Reading the interface of a minibinder against a carbohydrate-binding module

The target comes from a Bacillota protein containing a family 25 carbohydrate-binding module. Its sequence is: MYHHGWSDSQKGVHVKSLSPDGKDITIIYNGLLDKSGASQVFLHAGFGDPANWRIVDDYRMQRTPEGWKKTLNMEDSTLTFCFRDAANNWDNNNGYNWTYKIT

The binder is an 87-residue miniprotein that starts as: DAEILAKNNIQNARNMVEGKVGFPVSSIAYQLRSMIENFRERKRDSEAGRKAIREMIEMLKKVLKESENEELKEVIREAIEELEKLL

Modelled complex:
Amino acid sequence: MYHHGWSDSQKGVHVKSLSPDGKDITIIYNGLLDKSGASQVFLHAGFGDPANWRIVDDYRMQRTPEGWKKTLNMEDSTLTFCFRDAANNWDNNNGYNWTYKIT
Amino acid sequence: DAEILAKNNIQNARNMVEGKVGFPVSSIAYQLRSMIENFRERKRDSEAGRKAIREMIEMLKKVLKESENEELKEVIREAIEELEKLL
């Protein structure tokens, strides 16, 4: 039960909760795109029903020693996300994405 | 490695268009267009790039034949057309 975040260490994706209610989070990425030398990584994310995203955007991530970071405030109870680099290579978990839920 | 990333894009595209994942069709379209731009940048004067484009087209044609989702089929047809322009 990881209401304050979780990790997919094999894929290089980590979600950390910055608040007790789980609404302020940091996503950290050090997976395929980072290991392949990406100059910039973007978080592609949508809020709401995974089959019908309400708010969809690409967020420029910040390079840090831990990997690429983006801090978000949750706009719904579910966030579905994946990553691309500046050259439009994608890491979307083999098409399944990653999901973070406030529960 | 550019070849690894190209194979990864093709595999990700296949999983999306086969309808196995919970992407909205608009997000599938966005990612496919993004991947086509990736192929456009790589295809110039490269046999490996043209091979990857042909692999993507062949995969998309297979999925198009089997798909029952008309909105998704239109997105797939557009992607095939754009990729064929790169050859």

The site on the target includes strand residues such as His44, Asn88 and Trp90, a helical patch around Leu32 and Ser36, and loops carrying Trp53 and Asn92 through Asn97. All structures and binding changes here come from computer prediction, with nothing measured at the bench. Each trial mutates the best design so far, the incumbent, and is compared with it.

Trial 1 combines Gly22Leu and Asn38Val, and predicted binding is greatly reduced. The binder's loop residue Gly22 only grazes target Pro50 and Trp53, while Asn38, on its second helix, hydrogen-bonds to target Asn89 and the Ala87 backbone. Valine's side chain cannot make those bonds, and leucine may strain the loop. The variant has no reliable pose, and either mutation could be responsible.

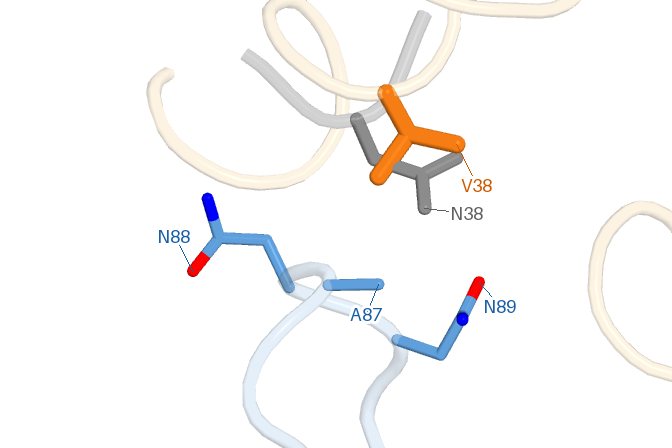
Binder Asn38Val is shown with the old side chain gray, the new one orange, and target Ala87, Asn88 and Asn89 blue. Throughout, dashed lines are the polar contacts of just the one model drawn; the text goes by what most predictions agree on, which may be fewer bonds.

In trial 2, Leu5Tyr reduces predicted binding. On the binder's first helix, Leu5 rests against target Leu32, Ser36 and Asn89. Tyrosine gains a hydrogen bond to Ser36 but leaves Leu32, and binder Asn9 loses its bonds to the target backbone. The larger ring may be nudging the helix out of place.

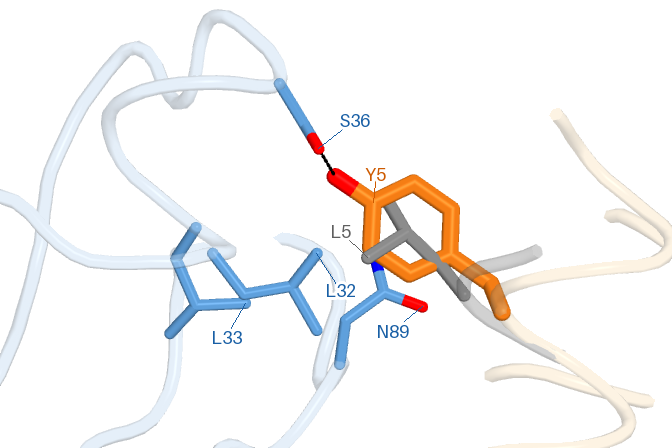
Binder Leu5Tyr is shown with target Leu32, Leu33, Ser36 and Asn89.

Trial 3, Asp1Ala, leaves predicted binding essentially unchanged. The binder's first residue only brushes target Ser36 in either form, so its charge seems to matter little.

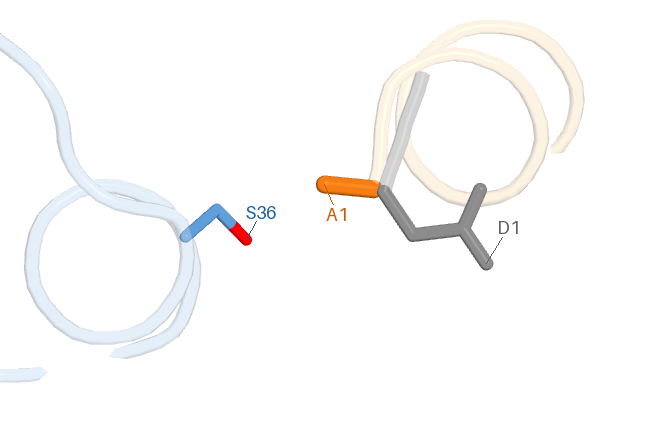
Binder Asp1Ala appears beside target Ser36.

With Phe23Tyr and Gln31Asn in trial 4, predicted binding is sharply reduced. The binder's loop residue Phe23 lies against target Trp53 and Asn97, and its second-helix Gln31 touches target Trp90 and hydrogen-bonds to Asn92. The added hydroxyl may fit poorly, or the shorter amide may fall short of its partner, but no dependable pose emerges to suggest which.

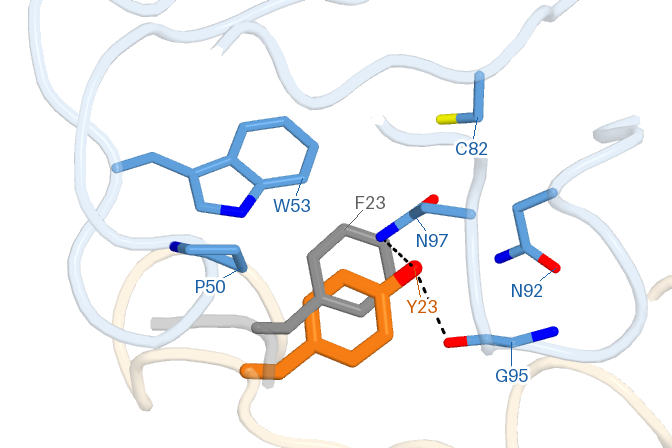
Binder Phe23Tyr is drawn near target Pro50, Trp53 and Asn97.

Trial 5 makes Gln31Leu, and predicted binding is reduced. Leucine keeps the contact with target Trp90 but cannot bond to Asn92, and the bond from binder Ser27 to target His44 also disappears. This suggests that glutamine's polar tip contributes something that packing alone cannot.

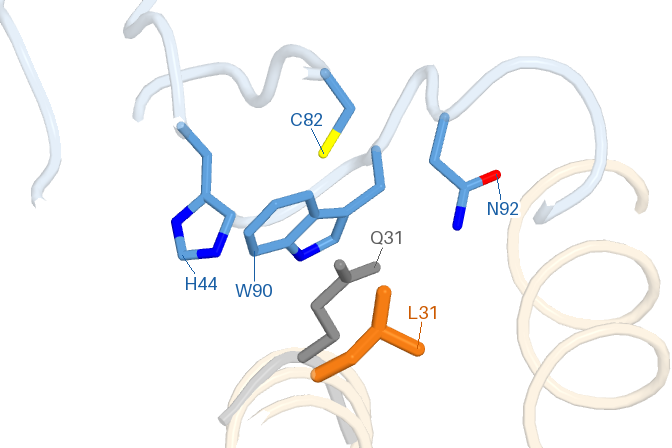
Binder Gln31Leu is shown with target His44, Trp90 and Asn92.

After Pro24Trp in trial 6, predicted binding is about the same. Proline in the binder's loop touches target Trp53, and tryptophan reaches Gly46, Val56 and Thr80 as well. The contacts do not explain why this wider footprint brings no benefit.

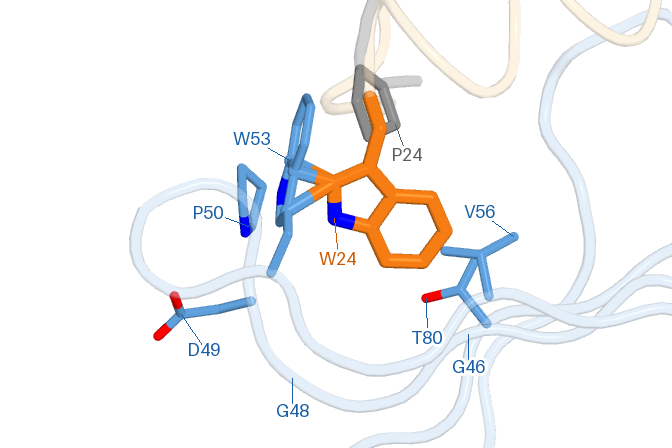
Binder Pro24Trp appears with target Gly46, Trp53, Val56 and Thr80.

Trial 7 pairs Leu5Phe with Met35Gln, greatly reducing predicted binding. Phenylalanine adds bulk beside target Leu32, while glutamine puts a polar group where Met35, on the binder's second helix, leans on target Trp90. Either could disturb hydrophobic packing, though the variant cannot be placed with confidence.

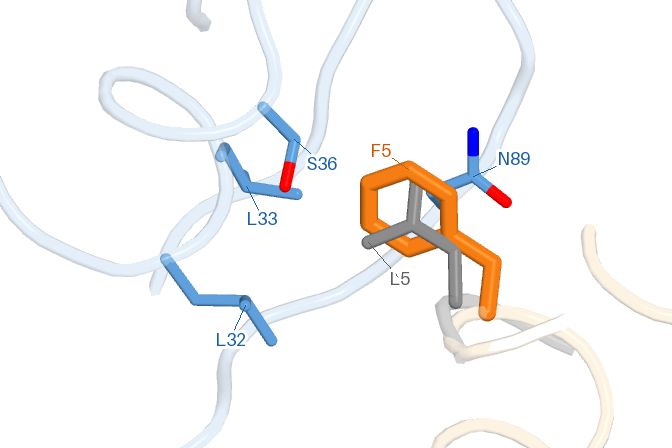
Binder Leu5Phe is shown with target Leu32, Leu33, Ser36 and Asn89.

Arg42Ala, in trial 8, leaves predicted binding effectively unchanged. Neither side chain makes a lasting target contact from this position on the binder's second helix.

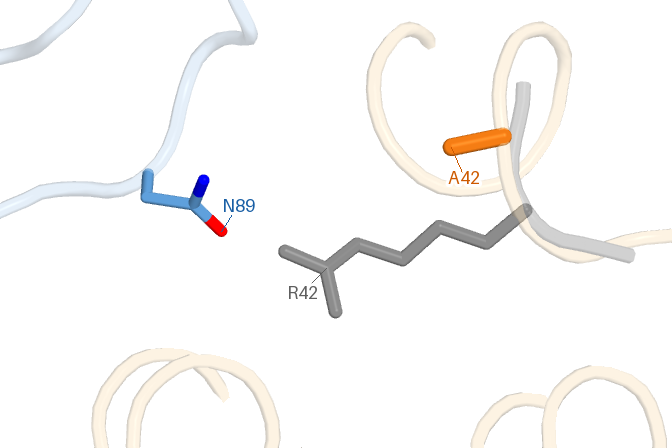
Binder Arg42Ala is drawn with target Asn89.

Trial 9 introduces Asn9Val and Ser34Ala, and predicted binding is strongly reduced. The binder's first-helix Asn9 hydrogen-bonds to the backbone of target Asn88 and Trp90, and its second-helix Ser34 bonds to the same residues. Both replacements are nonpolar, which may loosen the hold of both helices on this strand. No reliable pose results, and the separate costs are unknown.

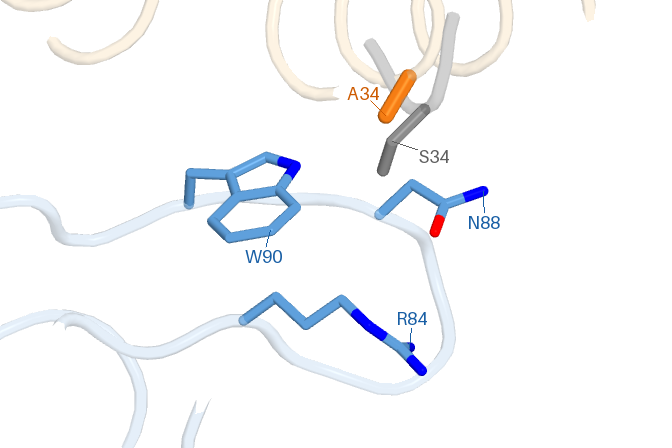
Binder Ser34Ala appears with target Arg84, Asn88 and Trp90.

In trial 10, Ser34Trp and Asn38Tyr together reduce predicted binding severely. The original binder residues are compact hydrogen-bonding partners for the target stretch from Ala87 to Trp90. Large rings probably crowd this close approach, although there is no trustworthy pose to confirm it.

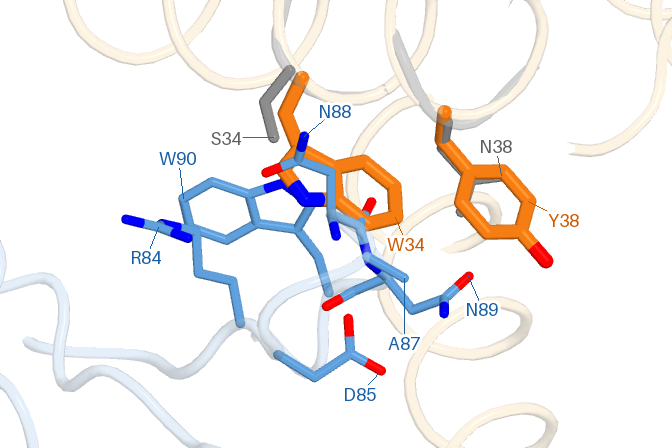
Binder Ser34Trp and Asn38Tyr are laid onto the earlier design's pose beside target Ala87 through Trp90.

Trial 11 makes Tyr30Asn, and predicted binding is greatly reduced. From the binder's second helix, Tyr30 lies against target His44, Asp58 and Trp90 and hydrogen-bonds to Asp58. With asparagine, no convincing pose is found. Since this mutation comes alone, it points to the importance of tyrosine's broad ring, its reach, or both.

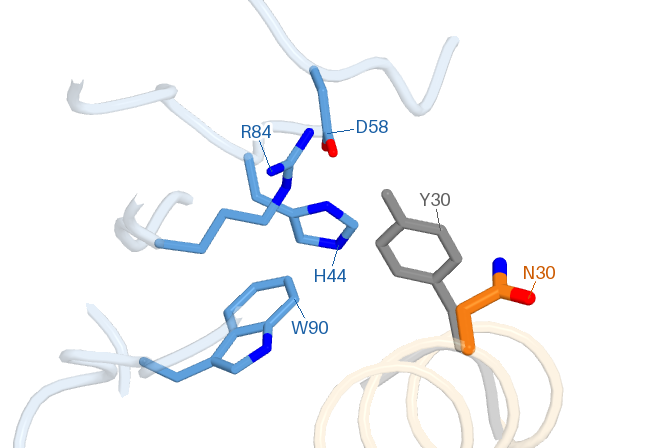
Binder Tyr30Asn is shown with target His44, Asp58 and Trp90.

With Asn12Gly in trial 12, predicted binding is greatly improved. Asn12, on the binder's first helix, bonds to the target Trp90 backbone and touches Asn92, whereas glycine only skims the target loop. Nearby, binder Asn15 shifts its packing from target Asn94 to Tyr96, and binder Met16 meets target Gly95. Glycine usually costs helix stability, but here removing the side chain may let the surfaces settle together. This variant becomes the incumbent.

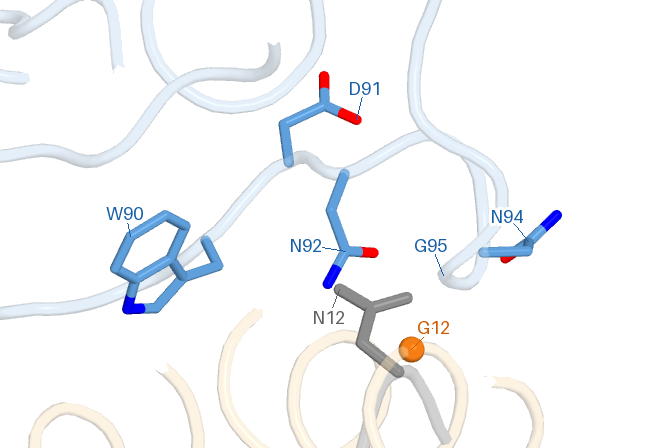
Binder Asn12Gly appears with target Trp90, Asn92, Asn94 and Gly95.

Trial 13 combines Leu5Phe and Asn9Leu, sharply reducing predicted binding. Phenylalanine touches target Leu33 in place of Leu32, and binder Leu9 rests on target Trp90 without asparagine's backbone bonds. Binder Asn8 and Met16 also lose contacts. The first helix seems to sit less well, though neither mutation can be blamed alone.

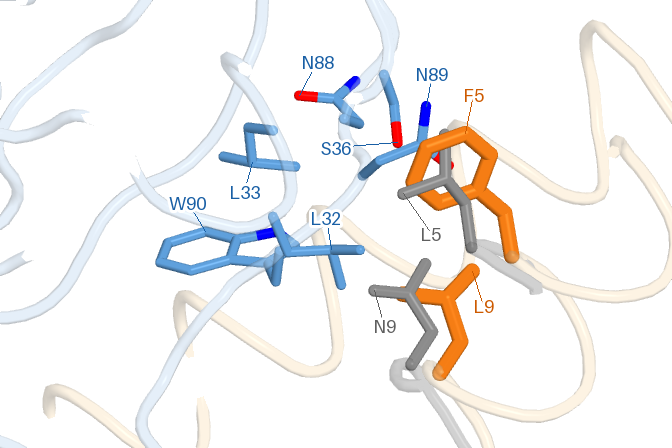
Binder Leu5Phe and Asn9Leu are shown with target Leu32, Leu33, Asn88 and Trp90.

In trial 14, Asn15Met and Glu37Ala reduce predicted binding. Methionine on the binder's first helix spreads over target Asn94, Gly95 and Tyr96 but gives up the bond to the Asn94 backbone, and binder Met16 loses its contact. Binder position 37 only grazes target Asn88 either way, making the lost bond a plausible but unproven cause.

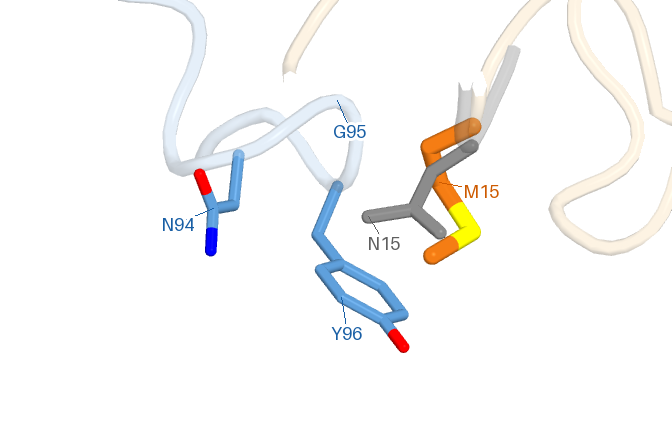
Binder Asn15Met is drawn with target Asn94, Gly95 and Tyr96.

Trial 15, Arg42His, leaves predicted binding much as it was. In this incumbent, binder Arg42 hydrogen-bonds to target Asn89, while histidine touches Ala87 instead. As with alanine earlier, the arginine appears dispensable.

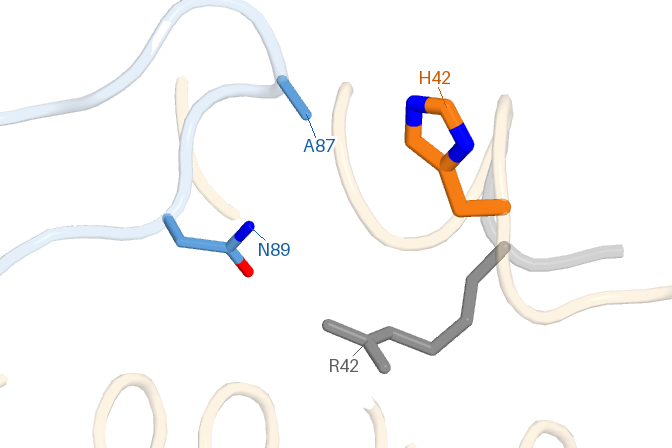
Binder Arg42His appears with target Ala87 and Asn89.

Trial 16 pairs Phe23Met with Ser27Glu, and predicted binding is improved. The incumbent's Phe23 touches target Pro50, Trp53, Thr80, Tyr96 and Asn97, whereas methionine meets only Gly95. On the binder's second helix, Ser27 now scarcely reaches target Trp53, but glutamate lies against both Trp53 and His44 and hydrogen-bonds to the histidine. Its longer reach may outweigh the packing lost at binder positions 15, 16 and 23, although neither mutation is tested alone. Both are carried forward.

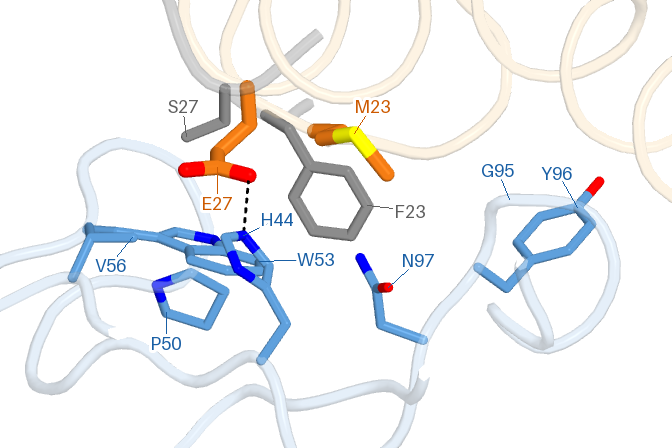
Binder Phe23Met and Ser27Glu are shown with target His44, Trp53 and Gly95.

After Asn15His in trial 17, predicted binding is about unchanged. Histidine keeps the bond to the target Asn94 backbone and adds some packing there. Set beside the methionine variant, this fits a preference for hydrogen bonding at this position. The incumbent keeps Asn15.

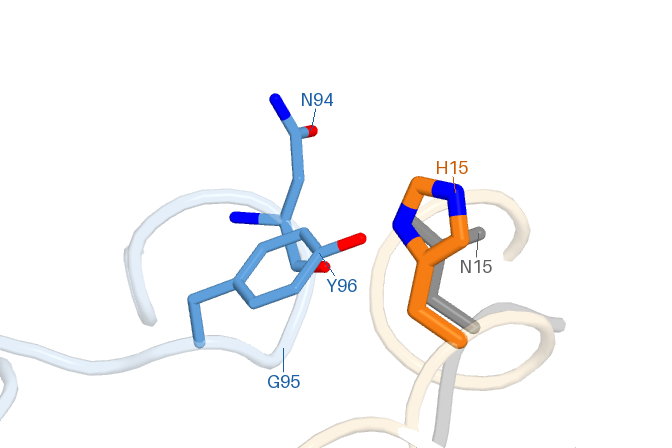
Binder Asn15His is drawn with target Asn94, Gly95 and Tyr96.

In trial 18, Asn8Tyr improves predicted binding. On the binder's first helix, Asn8 touches target Leu32 and bonds to the Trp90 backbone. Tyrosine gives up that bond but keeps Leu32 and extends across target Asp91 and Asn94, hydrogen-bonding to the former and to the backbone of the latter. Binder Asn9 gains packing against target Trp90, and binder Met16 regains target Gly95. The long ring seems to bridge the target's helical patch and loop, and the mutation is kept.

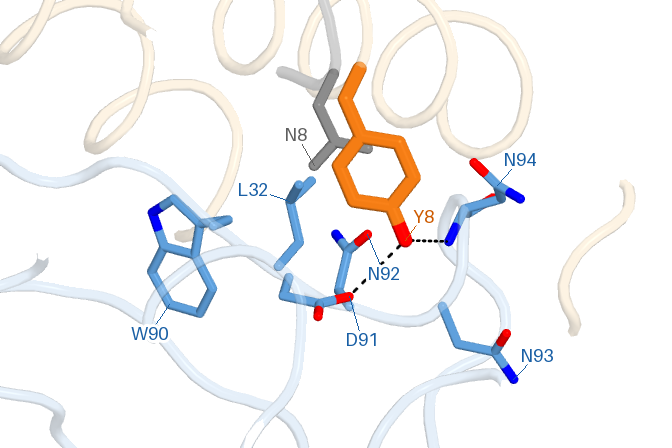
Binder Asn8Tyr appears with target Leu32, Trp90, Asp91 and Asn94.

The best design overall carries Asn8Tyr, Asn12Gly, Phe23Met and Ser27Glu. Its interface is modelled with confidence, and its predicted binding is greatly improved over the start. Its sequence is: DAEILAKYNIQGARNMVEGKVGMPVSEIAYQLRSMIENFRERKRDSEAGRKAIREMIEMLKKVLKESENEELKEVIREAIEELEKLL

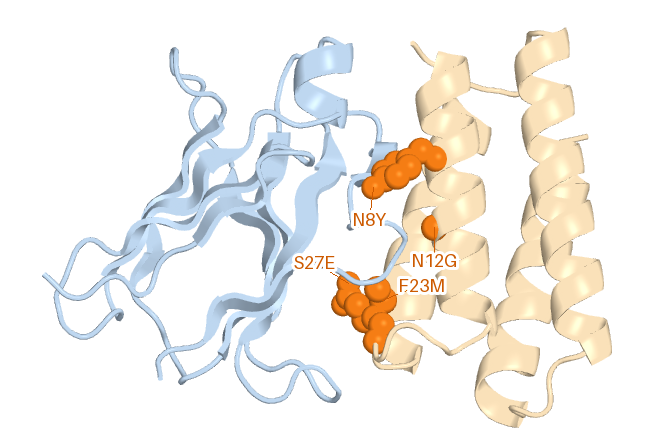
The whole final complex shows the target in pale blue, the binder in pale orange, and side chains that differ from the start as orange spheres.

The predictions favor a binder that surrounds target Trp90 and hydrogen-bonds to the strand and loop around it. On the binder's second helix, that means tyrosine at 30 and glutamine at 31, each supported by a single mutation. Paired mutations suggest, less firmly, compact polar residues at 34 and 38, a hydrophobic one at 35, and glutamate at 27 facing target His44, together with methionine at loop position 23.

On the binder's first helix, the predictions favor leucine at 5, tyrosine at 8 and glycine at 12, and probably side chains at 9 and 15 that can bond to the target backbone. Binder positions 1, 24 and 42 tolerate the replacements tried. The changes to avoid appear to be aromatic bulk at 5 or at the 34 and 38 pair, shortening Tyr30, and trading well-placed hydrogen bonds for nonpolar contact alone.